# Side-chain swaps in a minibinder against a SnoaL-like protein

The surface covered by the binder was a stretch of β-strands, flanked by loops, on a SnoaL-like domain-containing protein from Euzebya. It presented a mixture of hydrophobic side chains, charged groups and exposed backbone.

Target sequence: MSDPTHEAVETLVHALNHGGLPEILDAFTDDAVFSSDGGIASGRHELAALFDGTLEEPRPRMILRHTERDGNVLHCRATRRFTISDGEQAIGHDVEIRCVFTVVEGAVARVVVDPIQ

Starting binder, 83 residues: SFKKDVDEFLEIAIEKFKENGLDPEENRLIILVEALKFISLYYVFGPGGKEIFYDQLKKNRNEEIVKIIKEAVEEFMERVKKR

This is the structural model for those sequences.
Amino acid sequence: MSDPTHEAVETLVHALNHGGLPEILDAFTDDAVFSSDGGIASGRHELAALFDGTLEEPRPRMILRHTERDGNVLHCRATRRFTISDGEQAIGHDVEIRCVFTVVEGAVARVVVDPIQ
Amino acid sequence: SFKKDVDEFLEIAIEKFKENGLDPEENRLIILVEALKFISLYYVFGPGGKEIFYDQLKKNRNEEIVKIIKEAVEEFMERVKKR
């Protein structure tokens, strides 16, 4: 594995899509910050609260579409795919985002999420 | 959970449609689509998702629907603050 920045981000995305809360939190550094237009979550407790609501199936998926690495920073275009089901039918909605991941020592230290445009 | 939050918003929106003299069953698809959009944006962007949602809502729906859905969003957000 020749790109530890990309590997750290892929580990986080895999945990978000398929893992449990411990796997998600372990993909972040202890003092990691998740930042978006509407707020910031910092540290393991706030990050746990952020992601705990997304673990029940059908689970929101994160799909990386395009990535560009600049040192320890990965600039991504991604889709967050949400689904609901009433037992017989499912509907979905995709949110297109731009994500910037900062990786430190093999784990994600910062995520900034913005709308595309 | 995401599904639980969508369901809670649906309940609020149904009541807001009734309070404003509109039949929730006739507007079922609108309510469901906007609930999914709002809660998705809230999950991705947190509180800032509300403003993104409002900008999209105004572009896509008539003034009456916008008003009613905004009332539901505000009540939903108030309930979340009390959790």

Nothing was measured in the laboratory: all structures and effects on binding were computed predictions.

The binder's second helix lay across target strand residues F82, I84, I91, H93 and V95, while the start of its first helix approached the target loop around G53. Each design was made from the parent sequence, meaning the best one found up to that point.

## 1. F2→K/L36→F

Binder F2, in the first helix, touched target F82 and I84 and shared a backbone hydrogen bond with target G53. Binder L36, in the second helix, rested on target F82, I84, I91, G92 and H93. With both replaced, the design was far less likely to bind, by the model.

No reliable placement of the binder emerged, so there were no new contacts to interpret. A charge beside hydrophobic residues, crowding by the larger ring, or both may have been responsible.

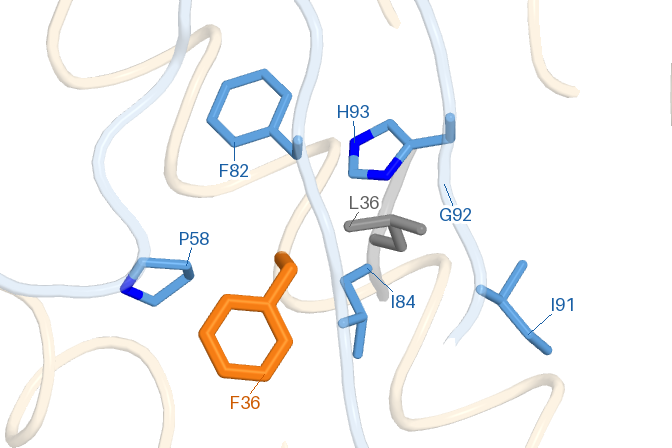
The L36→F swap near target F82, I84, I91 and H93, with the old side chain gray, the new one orange and target residues blue. Here and below, any dashes link polar atoms that lie close in one sampled model; only those that persist from model to model count as bonds in the text.

## 2. Y43→Q/F45→S

Near the end of the second helix, binder Y43 touched target T54 and F82. Binder F45 covered target V95, I97, D114 and P115, and its backbone hydrogen-bonded to target G38. The modelled interaction became weaker.

Glutamine kept target F82 but lost T54, and serine only grazed target D37 and P115, although binder F2 gained target P60. Removing broad aromatic surfaces probably left less of the interface buried, but the cost could not be divided between the swaps.

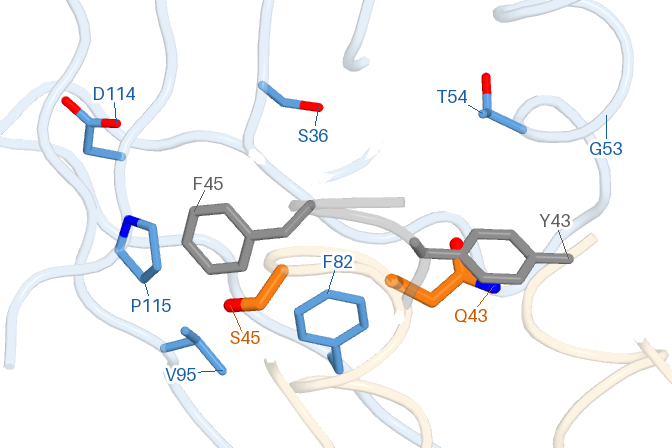
Y43→Q/F45→S with target T54, F82, V95, D114 and P115.

## 3. Y43→H

Here the binder tyrosine that spanned target T54 and F82 was changed alone, to a smaller ring. By the model, binding became less likely.

Histidine reached only target F82, and a new contact between binder I52 and target P115 did not compensate. The position seemed to need enough reach to meet the loop as well as the strand.

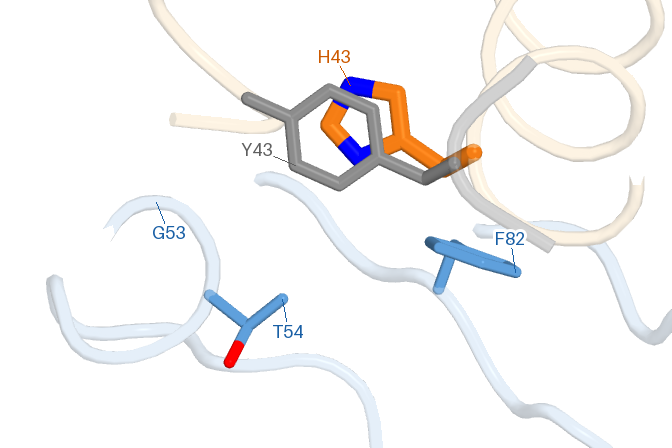
Y43→H beside target G53, T54 and F82.

## 4. F2→R

Arginine replaced the binder phenylalanine that lay against target F82 and I84. The result was a weaker modelled interaction.

Binder R2 hydrogen-bonded with target E56 and P58 and touched target P60 and F82, while binder K3 also bonded to E56. However, position 2 lost target G53 and I84, binder S1 no longer leaned on target E56, and binder Y43 left target T54. The added hydrogen bonds, which compete with water, apparently did not repay these losses.

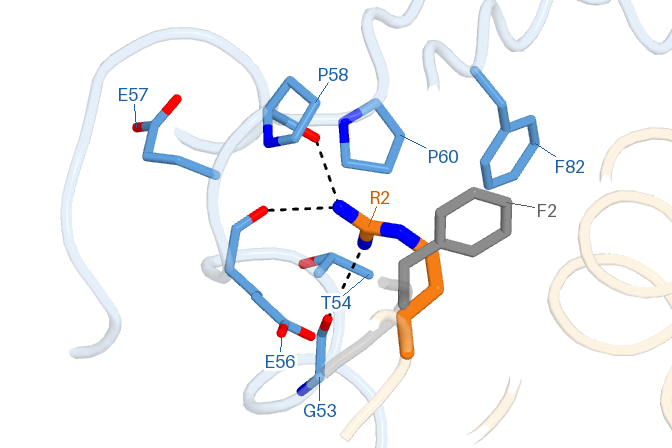
F2→R among target G53, E56, P58, P60 and F82.

## 5. G48→A

Binder G48, in the third helix, had no lasting contact with the target. Adding a methyl group left the modelled interaction about as strong as before.

Alanine touched target D37, but a small nonpolar group against a charged loop residue probably offered little. The parent sequence kept its glycine.

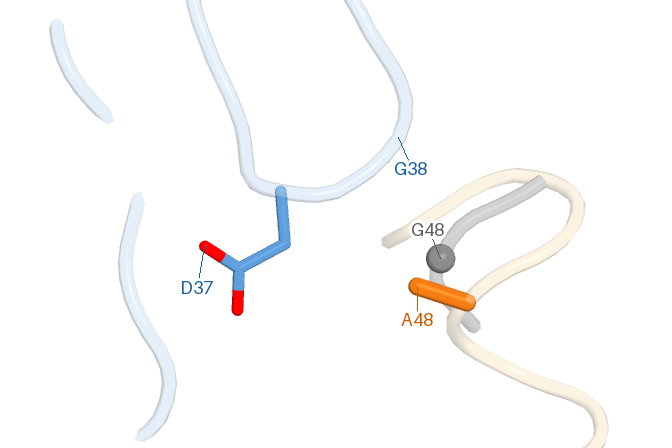
G48→A next to target D37 and G38.

## 6. L32→A

Binder L32, in the second helix, leaned on target I84 and I91. Shortened to alanine, it gave a design about equally likely to bind, by the model.

Alanine scarcely reached either isoleucine, which suggested that the leucine's hydrophobic contacts had contributed little. The swap was not carried forward.

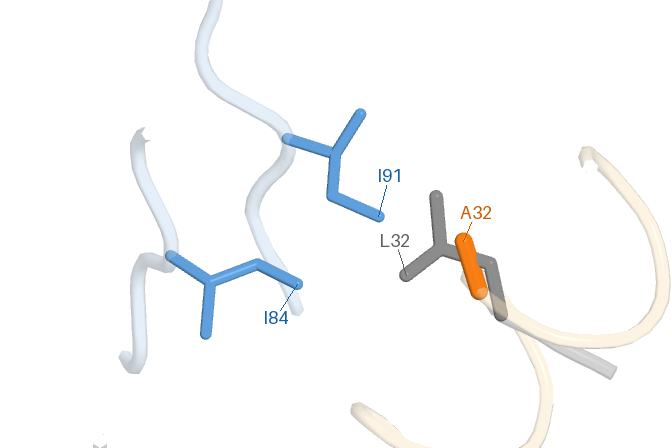
L32→A facing target I84 and I91.

## 7. S40→A

Binder S40 sat in the second helix against target F82, and the swap removed its hydroxyl group. The modelled interaction grew stronger, and A40 entered the parent sequence.

Alanine touched the same target residue, so the contacts alone did not explain the gain. Plausibly it avoided burying a polar group beside an aromatic ring. Alanine also favors a helix more than serine does.

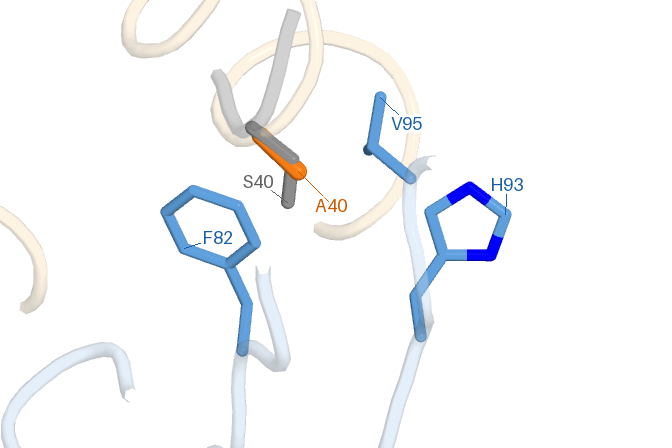
S40→A with target F82, H93 and V95.

## 8. F2→M/F45→L

Both binder rings gave way to nonaromatic hydrophobic side chains. In the parent sequence, F2 touched target F82 and I84, and F45 touched target V95, I97, V113, D114 and P115. The model rated this design less likely to bind.

The backbone hydrogen bonds to target G53 and G38 survived. Methionine, however, traded target I84 for P60, leucine's side chain kept only target P115, and binder S1 no longer rested on target E56. Shape probably mattered as well as hydrophobicity, though neither swap was tested alone.

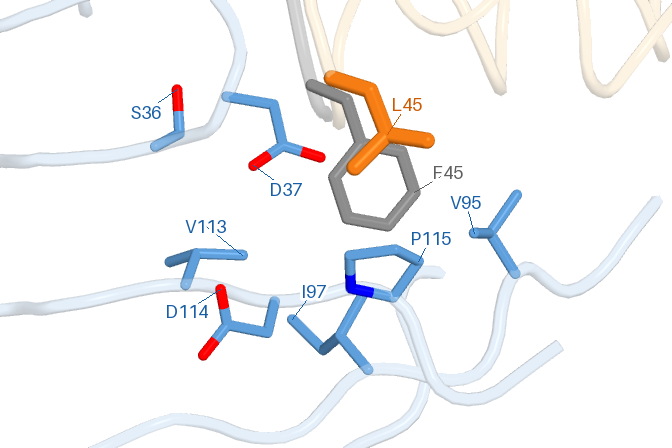
F45→L near target V95, I97, V113, D114 and P115.

## 9. Y43→L

Leucine took the place of the binder tyrosine touching target T54 and F82. This weakened the modelled interaction.

Leucine merely brushed target F82. Like glutamine and histidine, it missed target T54, so the shortcoming shared by these chemically different residues was probably size and reach.

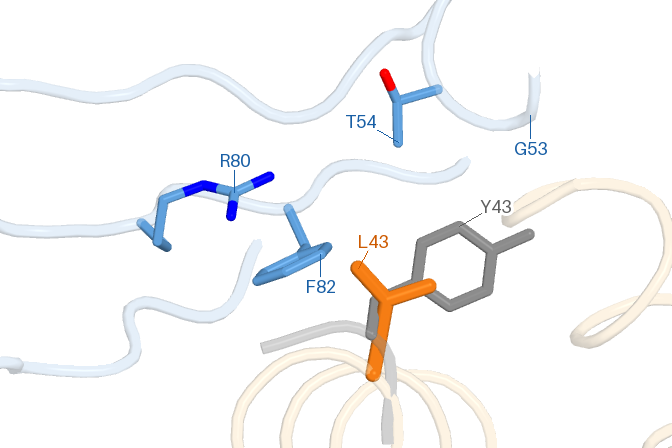
Y43→L with target G53, T54, R80 and F82.

## 10. I69→V

Binder I69, in the fourth helix, lay away from the target. Trimming it to valine made no appreciable difference to the modelled interaction.

Valine was also out of contact, and the fold presumably tolerated the lost carbon. Isoleucine stayed in the parent sequence.

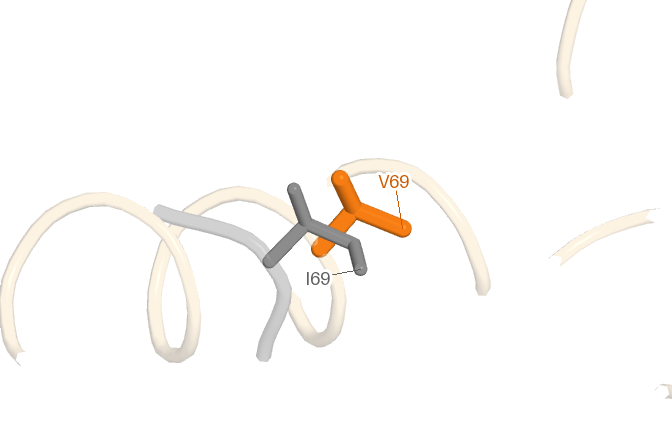
I69→V, with no target residue near enough to be drawn.

## 11. L29→R/L36→N

Both leucines belonged to the binder's second helix. L29 made no consistent target contact, whereas L36 sat among target F82, I84, I91, G92 and H93. The modelled interaction came out weaker.

Arginine hydrogen-bonded to target Q89, and binder L32 picked up target D86. Asparagine bonded to the backbone of target F82 and I91 but kept close packing only with I84. Polar bonds may have been a poor substitute for leucine's hydrophobic fit, although the arginine could have shared the blame.

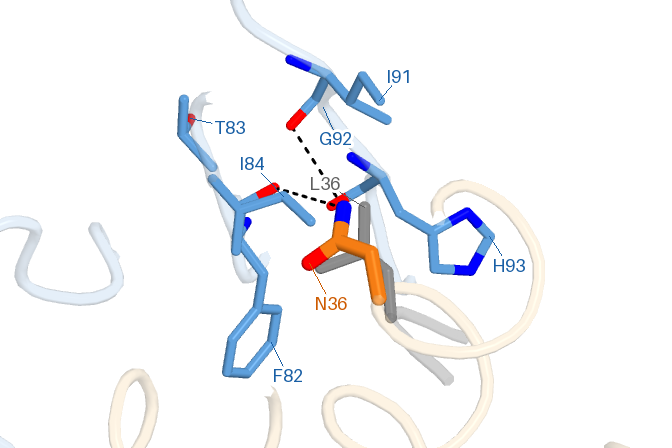
L36→N among target F82, I84, I91, G92 and H93.

## 12. P47→H

Binder P47, in the third helix, rested against target G38. With histidine there, the likelihood of binding was essentially unchanged, by the model.

Histidine only skimmed target G38, and binder L36 lost contact with target F82. Neither shift appeared costly here, and the parent sequence retained proline.

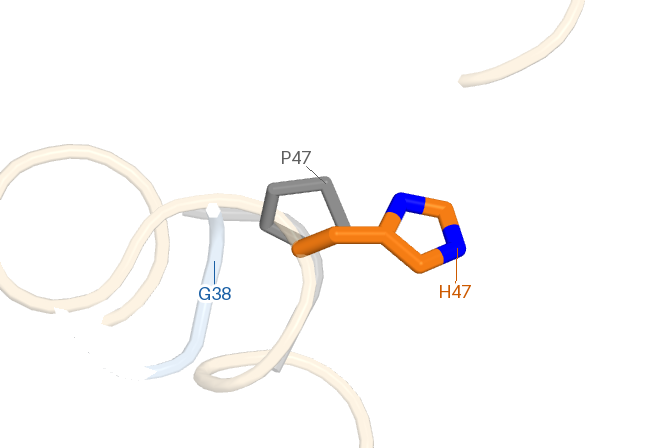
P47→H beside target G38.

## 13. L41→M

Binder L41, in the second helix, touched target V95 and was exchanged for the more flexible methionine. The modelled interaction held roughly steady.

Methionine met the same valine, and its similar size and hydrophobicity probably made it an even trade. The swap was not kept.

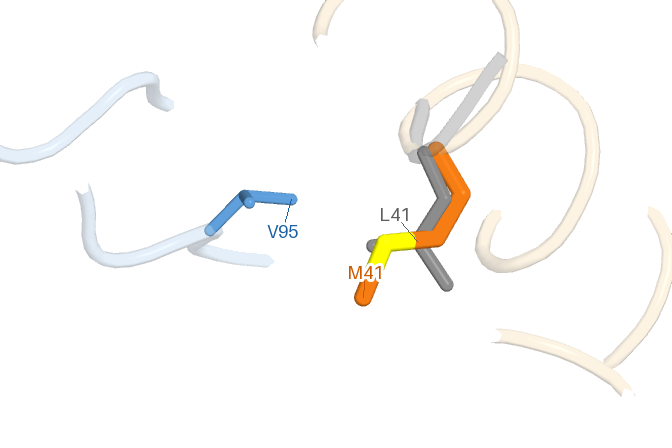
L41→M against target V95.

## 14. F2→Y/V44→T

Each swap introduced a hydroxyl group. Binder F2 had touched target F82 and I84 and bonded to G53, while binder V44, in the second helix, had touched target R80, F82 and V95. By the model, the design was more likely to bind, and it became the parent sequence.

Tyrosine lay against target P58, R59, P60, F82, T83 and I84 and hydrogen-bonded to the T83 backbone. Threonine lost target F82, kept R80 and V95, and added a hydrogen bond to R80. Binder S1 exchanged its hydrogen bond to target E56 for a backbone bond to G53, and binder K3 met target P58. Adding polar bonds while keeping most of the packing probably helped, but this design alone could not assign the credit.

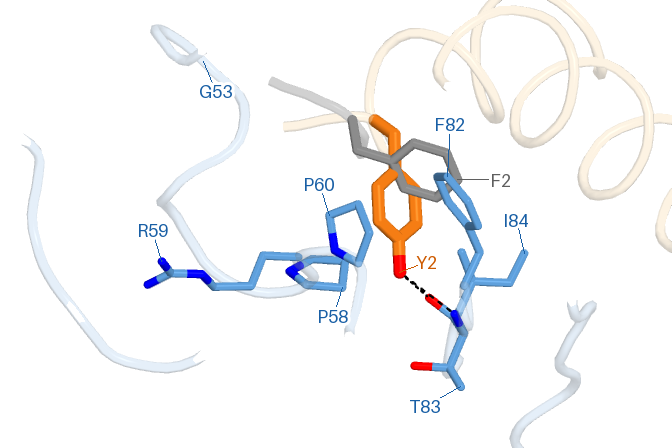
F2→Y with target P58, R59, P60, F82, T83 and I84.

## 15. L36→R

Arginine replaced the binder leucine seated on target F82, I84, I91, G92 and H93. The modelled interaction became far weaker.

The model could not settle on a bound arrangement. A long, charged side chain probably could not be accommodated on this largely hydrophobic patch. The designs carrying phenylalanine or asparagine here were also consistent with a need for leucine's size and character, though each included another swap.

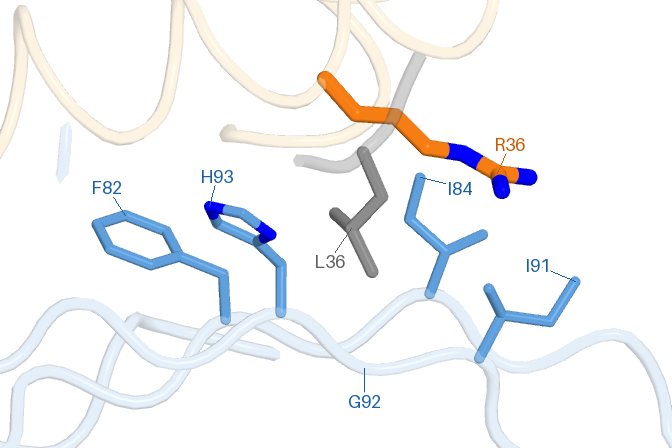
L36→R near target F82, I84, I91, G92 and H93.

## 16. Y2→F

This swap removed the hydroxyl from binder Y2, which spanned target P58 to P60 and F82 to I84 and bonded to the T83 backbone. Binder T44 stayed in place. The model judged binding less likely.

Phenylalanine returned to its earlier contacts with target G53, F82 and I84. Binder S1 switched back to target E56, binder K3 lost target P58, and a new salt bridge from binder R28 to target D86 did not make up the difference. The comparison isolated a benefit from the tyrosine hydroxyl, which probably anchored the ring between loop and strand.

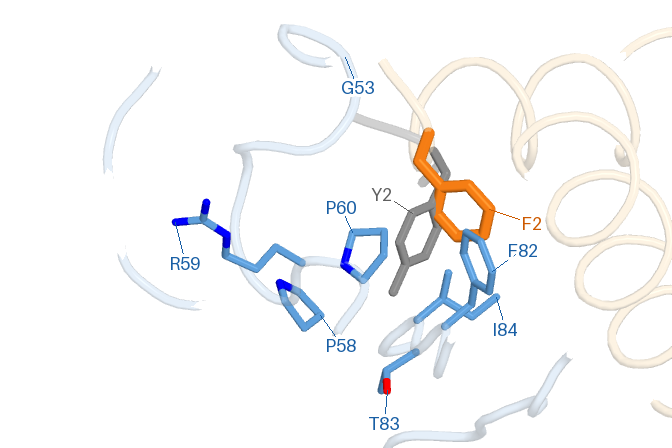
Y2→F with target G53, P58, P60, F82, T83 and I84.

## The final design and what the target favored

The best sequence was design 14, carrying F2→Y/S40→A/V44→T. By the model, it was far more likely to bind than the starting binder, and its interface was predicted with confidence.

Final sequence: SYKKDVDEFLEIAIEKFKENGLDPEENRLIILVEALKFIALYYTFGPGGKEIFYDQLKKNRNEEIVKIIKEAVEEFMERVKKR

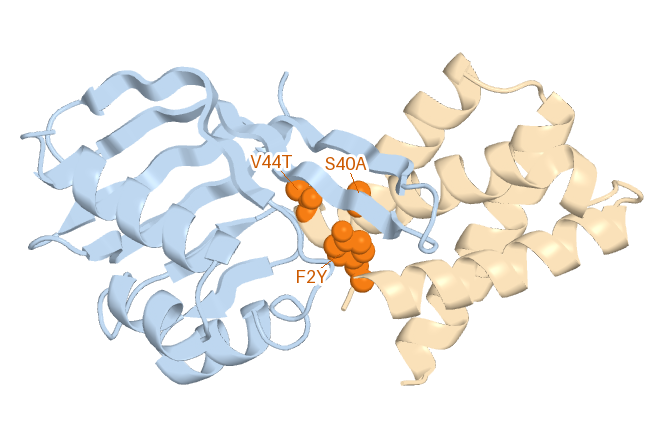
The whole final complex, with the target pale blue, the binder pale orange and the side chains from F2→Y/S40→A/V44→T as orange spheres.

The predictions favored close hydrophobic cover of the target strands, with leucine at binder position 36 and alanine over serine at 40, both against target F82. They also favored large aromatic residues where strands met loops: tyrosine at binder position 2, bonded to the target T83 backbone, and tyrosine at 43, reaching target T54. Binder F45, beside target V95 and P115, seemed worth keeping, though it was changed only in paired swaps. Binder T44 was compatible with target R80, but its separate benefit was not established.

The single swaps at binder positions 32, 41, 47, 48 and 69 made little predicted difference. The model disfavored arginine at binder positions 2 and especially 36, smaller side chains at 43, and designs that gained hydrogen bonds while giving up much of their hydrophobic fit.